Designing a minibinder for an ACT domain-containing protein

A phenylalanine lies on a strand of the target, an ACT domain-containing protein from Coriobacteriia, with tyrosines, glutamates and arginines sharing the site around it. A 70-residue minibinder meets this surface mainly through its first and fourth helices. Nothing here is measured: structures and binding outcomes alike are computational predictions.

Target sequence: MIDQITVFLENKRGRIASLCRTLGDANINMAALSVADTTEYGIVRIICSDTDAAIAALDAGGYRAVKTKVMAIAVPHHPGGAADLLEKLDDLDVDIEYFYCFSTTDDLAVLALKISDPASAAEASWAIEKAGFHVFDQDEIE

Starting binder: GIARRAVLIFNLKARYAGEENEDEAYKALKKEGFSEDEIKKIFKVRKEQGDDFSEKAFLKHHKKLKKILQ

Predicted starting complex, target first:
């Protein structure tokens, strides 16, 4: 499991750009940025190597950021790679709240996934590793 | 709008996570123009959610707060 930073924003022009500027001014590189946006609010999801430093910078900038535990899983970067993983997770009967891809190479894609129940997430992580997928630790995040 | 104010209330809860900060939260809500009745209902929602700042809690909390503010 790795740390994701989660921020809930009102949908107001420039809020996401300001958040990114806040992290940039604190010299924080994001490994991933995902925004789930609606007419009523935005949910910003950030992965970086130094989560505590990023949260401190966001707090100093007037944002309220929290840690969310997510799975980071490498899949082959081929047609059907993500489907293979998701079908395996469906067989394990886990509740996936959301996922997003945050890294790609010619050979690999890395997916971040939120599983609702922590006990189910731990069980799923073990089963996914046994199935031959690589599950990332926080210190593997650059 | 109502939806925007509900996000701001949720974020105030995160900022004032401990119940020992209720007086500061109350003052912030009064400064935003909420009535005494609205503040009472907001605090009930905060108490029911506790320290849960998950996305599921946000979605549930946002929905409840919108109803209060209507």
């Amino acid at each position: 499991m790795i740390d994701q930073i989660t921020v809930f924003l009102e949908n107001k022009r420039g809020r996401i750009a300001s958040l990114c500027r806040t992290l940039g001014d604190a010299n924080i590189n994001m490994a991933a940025l995902s925004v789930a946006d609606t007419t009523e609010y935005g949910i910003v999801r950030i992965i970086c190597s130094d989560t505590d430093a990023a949260i401190a910078a966001l707090d100093a900038g007037g944002y309220r950021a929290v840690k969310t535990k997510v799975m980071a899983i490498a899949v082959p970067h081929h047609p059907g790679g993500a489907a293979d993983l998701l079908e395996k997770l469906d067989d394990l009967d886990v509740d996936i709240e959301y996922f997003y891809c945050f890294s790609t190479t010619d050979d690999l894609a890395v997916l971040a996934l939120k599983i609702s129940d922590p006990a189910s997430a731990a069980e799923a992580s073990w089963a996914i590793e046994k199935a031959g997928f690589h599950v990332f630790d926080q210190d593997e995040i650059e | 709008g109502i939806a925007r104010r509900a996000v701001l209330i949720f974020n105030l809860k995160a900022r004032y996570a401990g119940e020992e900060n209720e007086d500061e939260a109350y003052k912030a809500l009064k400064k935003e123009g909420f009535s005494e009745d609205e503040i009472k209902k907001i605090f009930k929602v905060r108490k029911e959610q506790g320290d849960d700042f998950s996305e599921k809690a946000f979605l549930k909390h946002h929905k409840k707060l919108k109803k209060i503010l209507q």

Each candidate adds one or two mutations to the reference, meaning the best design so far, and is compared with it. The starting binder is the first reference, and mutations carry forward only when a candidate takes over that role.

1. Up, down or flat: how does L59→K affect predicted binding? Result: down. In the starting binder, L59 on helix 4 rests against target Y41, and with lysine there the complex cannot be modelled reliably. The binder in its present form may depend on that nonpolar contact with the ring.

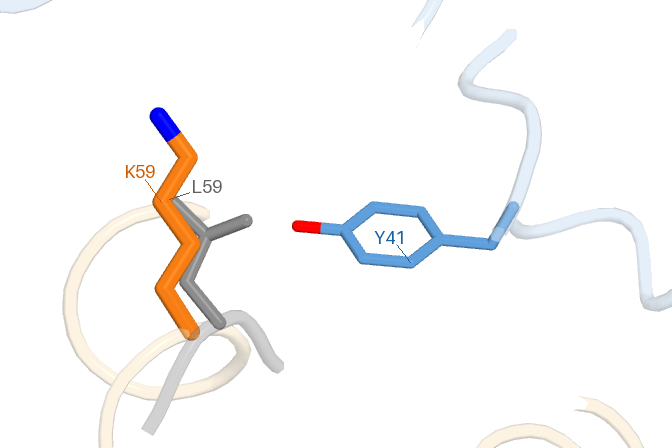
L59→K beside target Y41, with the old side chain in gray, the new one in orange and the target residue in blue. The close-ups each come from a single predicted structure, whose polar contacts are dashed; the text follows the consensus of the predictions, so the two can differ.

2. Assume K66→H is introduced. Is binding predicted to drop? Result: yes, it is. The binder's K66, on helix 4, forms a salt bridge with target E40, whereas the candidate has no dependable placement. Histidine is shorter and mostly uncharged, so it probably cannot replace that pairing.

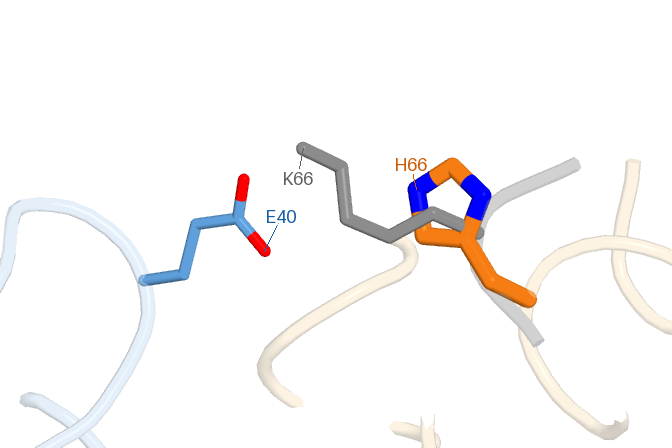
K66→H beside target E40.

3. In your opinion, does H62→E push predicted affinity up or down? Result: down. The binder's H62, on helix 4, lies against target E40 and Y41. How the candidate docks is uncertain, but a glutamate here would plausibly be repelled by the acidic target loop.

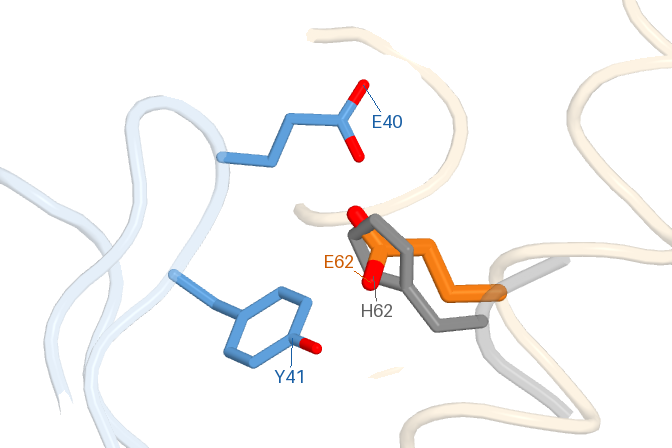
H62→E near target E40 and Y41, with the candidate laid onto the reference pose.

4. True or false: K56→Y is predicted to outperform the reference in binding? Result: false, it is predicted to underperform. The binder's K56, on helix 4, only grazes target E97 and S116, yet the tyrosine version yields no trustworthy complex. Such faint contacts explain little, though a positive charge may suit a patch that includes target D95 and E97.

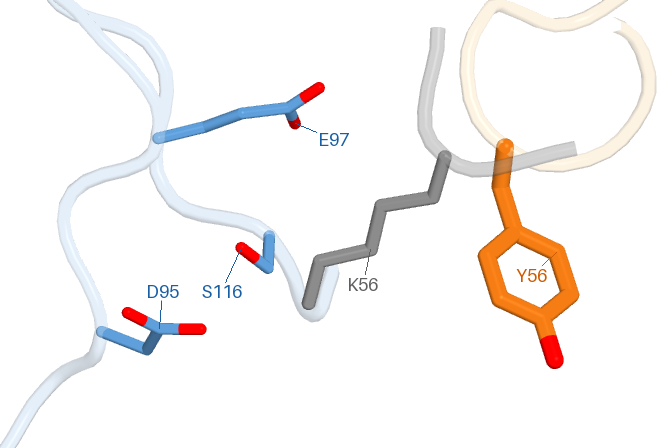
K56→Y with target D95, E97 and S116.

5. Does V7→G send predicted binding up, send it down or leave it flat? Result: down. The binder's V7, on helix 1, nestles against target L9 and E10, and the candidate finds no settled position. Glycine removes the side chain and tends to loosen helices, and either effect could be responsible.

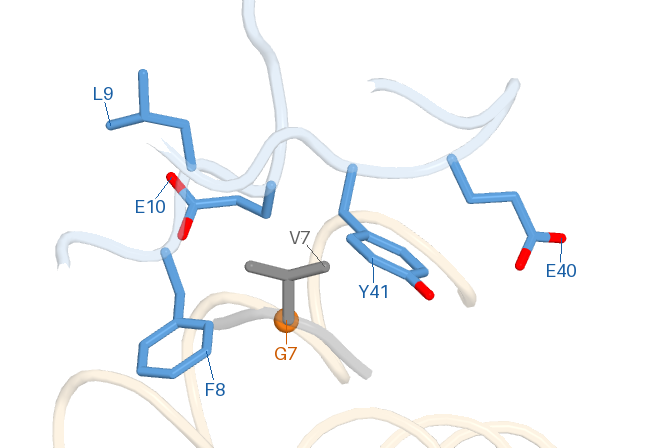
V7→G among target F8, L9, E10, E40 and Y41.

6. Suppose R4→S and R15→K are made together. Is binding expected to fall? Result: no, it is expected to rise, and this candidate becomes the reference. On binder helix 1, S4 touches target E10 as the arginine did, while position 15 has no steady target contact before or after. Elsewhere, binder L8 now meets target E10, and binder K13 forms a salt bridge with target D59 and leans on target R64. The helix may sit a little differently, but neither mutation can be credited alone.

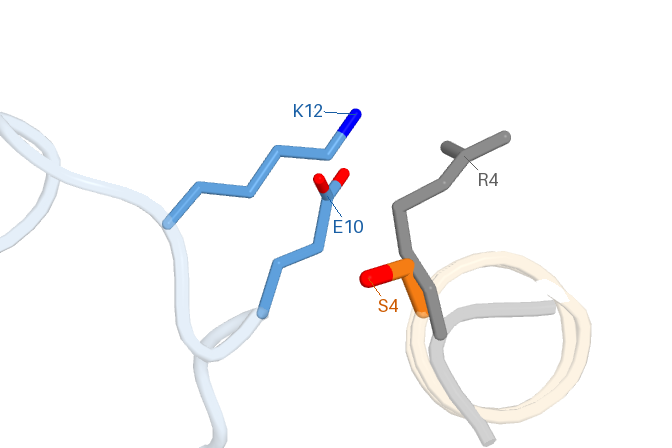
R4→S with target E10 and K12.

7. Which way would you say N11→L with S54→M moves modelled affinity? Result: down, by a large margin. The binder's N11, on helix 1, hydrogen-bonds to the backbone of target F8 and touches target R64, while its loop residue S54 just brushes target F8. The candidate cannot be placed with confidence. Leucine's side chain cannot make that hydrogen bond, a likely cost, although the methionine may contribute too.

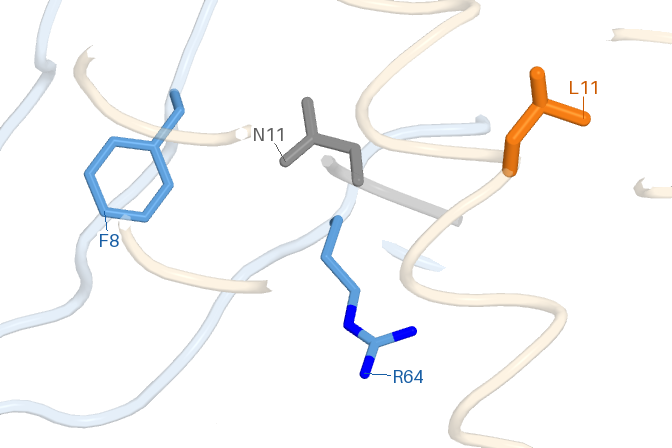
N11→L near target F8 and R64, with the candidate superimposed on the reference pose.

8. True or false: L8→R with F58→W would beat the reference in predicted binding? Result: false, it falls far short. In the reference, L8 on helix 1 contacts target E10, and F58 on helix 4 sits against target F8 and Y41. No reliable arrangement emerges for the candidate. Tryptophan may be too bulky beside those rings, but its effect cannot be separated from the arginine's.

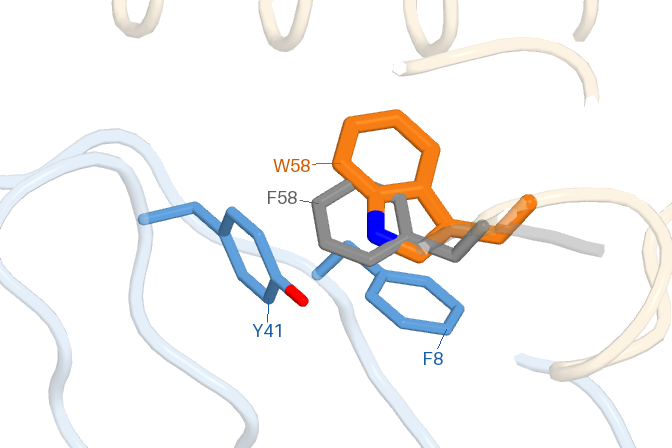
F58→W with target F8 and Y41.

9. Answer with up, down or flat: what does A14→I do to computed binding? Result: up, making this the new reference. The binder's A14, on helix 1, has no lasting target contact, whereas isoleucine reaches target F8, R64 and V66. The larger nonpolar side chain seems to fill space that alanine leaves empty. Binder K56 also gains a hydrogen bond to target S116, and binder K15 comes against target R64 despite their like charges. The contacts that binder L8 and K13 acquired in candidate 6 disappear.

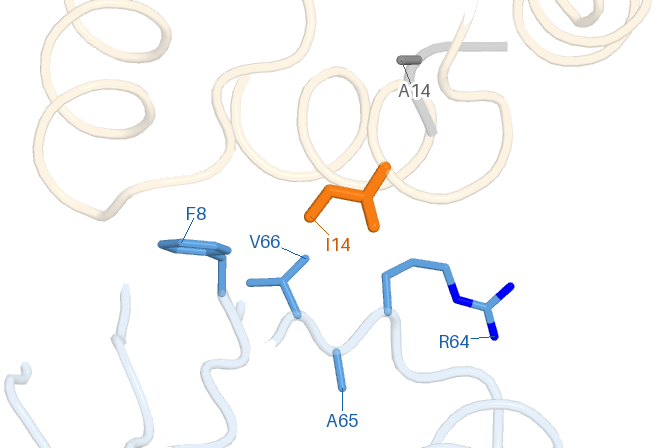
A14→I with target F8, R64, A65 and V66, with the old binder laid onto the new pose.

10. Assume A3→S and F53→H are both introduced. Is binding predicted to drop? Result: yes, steeply. On binder helix 1, serine loses the contact that A3 makes with target E40. In the binder's loop, histidine still touches target V66, as F53 does, but binder K56 loses its hydrogen bond to target S116. Both replacements are more polar and may pack less well, though their shares of the loss are unknown.

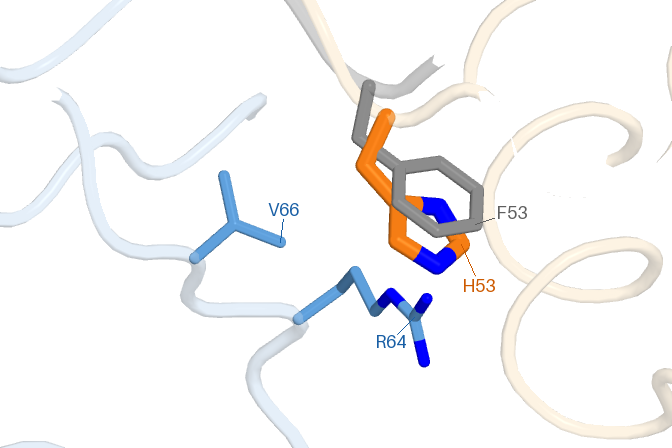
F53→H with target R64 and V66.

11. What is your view: does A3→L raise or lower predicted affinity? Result: it lowers it greatly. Leucine near the start of binder helix 1 touches target E40 just as alanine does, so the contacts do not explain the loss. The position may simply tolerate extra bulk poorly.

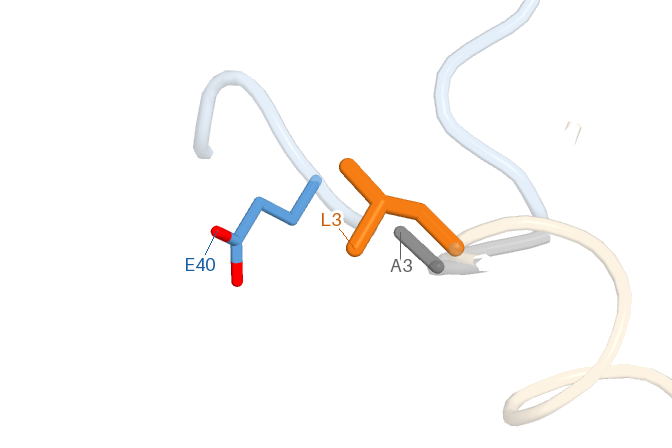
A3→L beside target E40.

12. True or false: I9→A with I14→Q is expected to bind better than the reference? Result: false, it is expected to bind far worse. On binder helix 1, glutamine at 14 keeps contact with target V66 but gives up target F8 and R64. Binder F53 also parts from target V66, and binder H62 from target E40. This fits a need for nonpolar bulk at 14. However, although binder position 9 has no steady target contact in either form, shrinking it could disturb the binder's own fold.

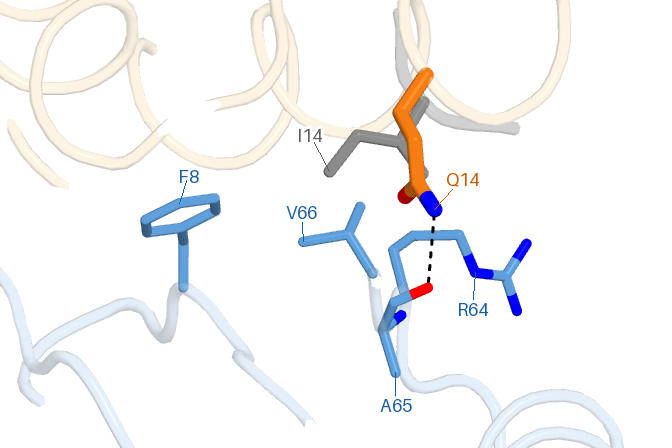
I14→Q with target F8, R64, A65 and V66.

13. Up, down or flat: where does N11→M take predicted binding? Result: far down. The binder's N11 bonds to the backbone of target F8 and lies against target R64, and with methionine the docking becomes uncertain. This time the position changes alone, which strengthens the inference from candidate 7 that a nonpolar side chain cannot stand in for the hydrogen-bonding amide.

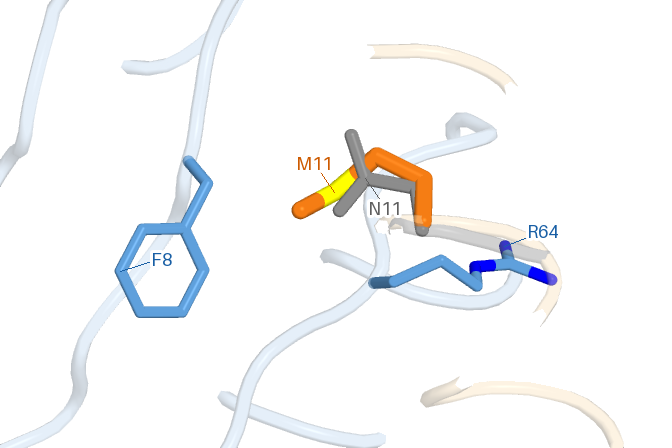
N11→M near target F8 and R64, with the candidate overlaid on the reference pose.

14. If A3→P is introduced, is binding predicted to weaken? Result: yes, by a lot. Binder position 3 keeps its contact with target E40, so again the contacts offer no explanation. Proline restricts the backbone and may alter the start of helix 1. Like leucine, it also takes up more room than alanine.

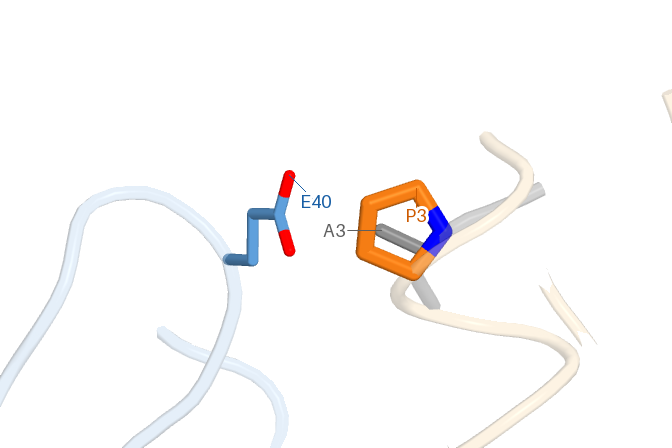
A3→P beside target E40.

15. Do you think F10→L with F58→V pushes computed affinity up or down? Result: down. On binder helix 1, leucine loses the contact that F10 makes with target F8. On helix 4, valine retains target F8 and Y41 but no longer reaches target I43. Binder V7 shifts from target L9 to Y41, and binder S4 leaves target E10. The smaller side chains probably cover the site less fully than the rings, although neither is tested alone.

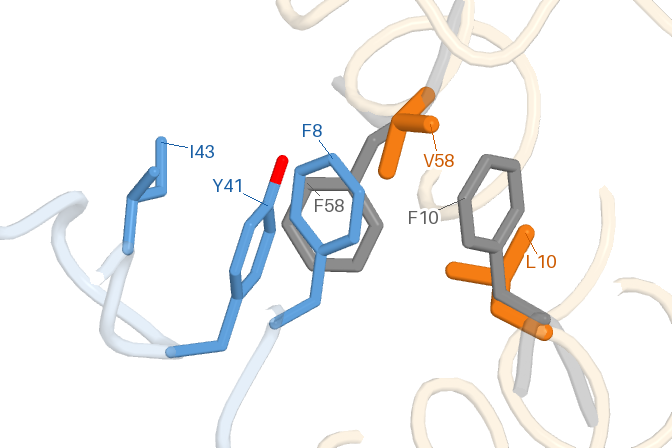
F58→V and F10→L with target F8, Y41 and I43.

16. True or false: L59→K, made on the current reference, would outperform it in predicted binding? Result: true, and the candidate becomes the reference. Leucine on binder helix 4 rests on target Y41, while lysine only skims target Y41 and I43, so the contacts do not account for the gain. The same mutation loses in candidate 1, before R4→S, R15→K and A14→I are present. Perhaps the revised helix 1 makes the leucine contact dispensable: a mutation's effect can depend on the rest of the sequence.

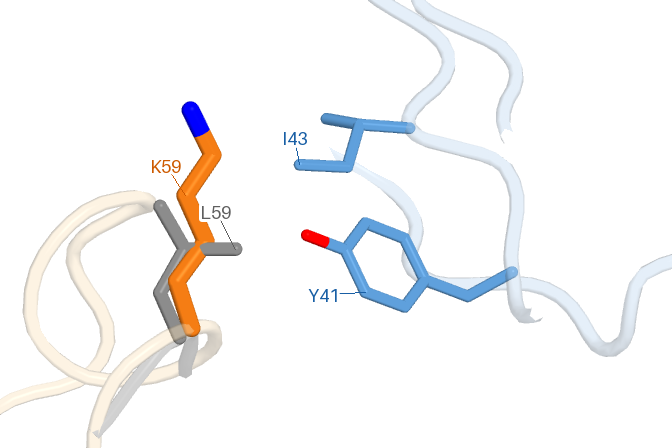
L59→K with target Y41 and I43.

17. Is predicted binding up, down or flat with E19→P? Result: flat, so the reference stands. Position 19 lies in a binder loop, where neither residue makes steady contact with the target. The loop appears to accept proline without gaining from it.

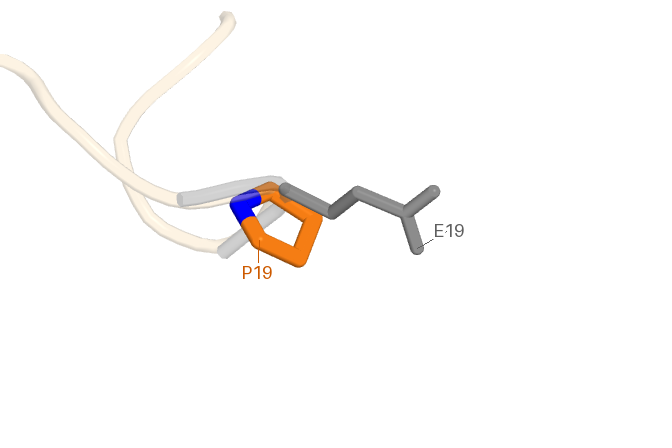
E19→P, with no target residue close enough to draw.

18. Suppose E22→D and D37→K are introduced. Is binding predicted to drop? Result: no, it is predicted to stay about level, and neither mutation is kept. These positions, on binder helices 2 and 3, have no consistent target contact before or after. That probably explains why a pair that includes a charge reversal matters so little.

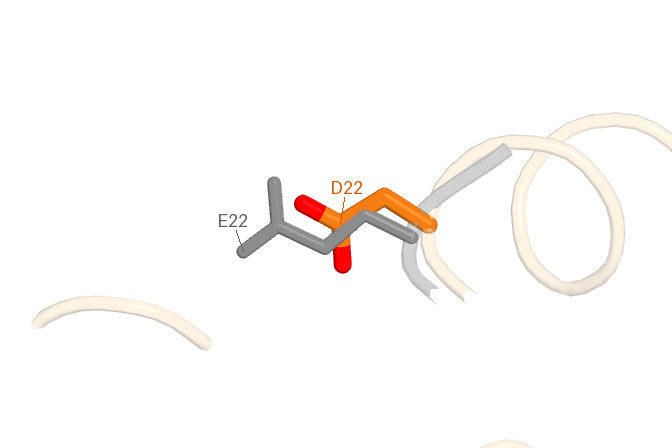
E22→D, with no target residue near enough to show.

The best design overall is candidate 16, which carries R4→S, A14→I, R15→K and L59→K. It is predicted to bind far better than the starting binder, and its interface is modelled with confidence.

Final binder: GIASRAVLIFNLKIKYAGEENEDEAYKALKKEGFSEDEIKKIFKVRKEQGDDFSEKAFKKHHKKLKKILQ

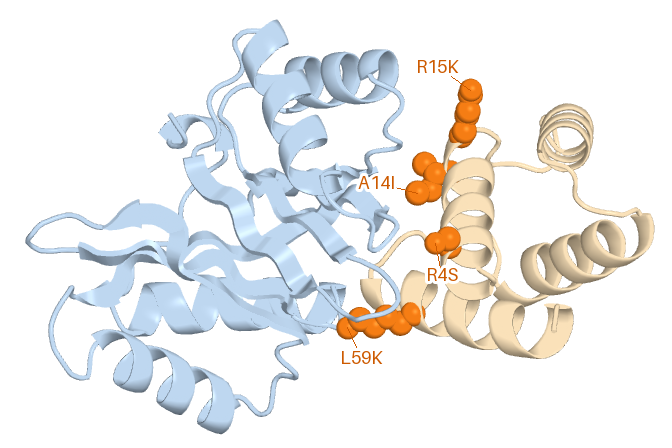
The final complex, with the target in pale blue, the binder in pale orange and the side chains that differ from the start as orange spheres.

What does this target want from a binder? The predictions favor nonpolar cover around target F8 and V66, supplied by isoleucine at binder position 14 and phenylalanines at 10, 53 and 58, although those rings are changed only in paired mutations. Beside them, they favor asparagine at binder position 11 to bond with the target backbone, valine at 7 against target L9 and E10, and a small alanine at 3.

Along helix 4, the favored binder places H62 against target E40 and Y41 and uses lysines to meet acidic residues, with binder K66 pairing with target E40 and binder K56 with target D95. Binder E55, which no candidate tests, forms a salt bridge with target R45 and a hydrogen bond with target Y98. Lysine at binder position 59 is favored only in the design with the revised helix 1.

On the binder, the predictions argue against leucine or proline at 3, glycine at 7, a nonpolar residue at 11, glutamate at 62, and giving up the positive charge at 56 or 66. The mutations tried at 19, 22 and 37, away from the interface, leave predicted binding about the same.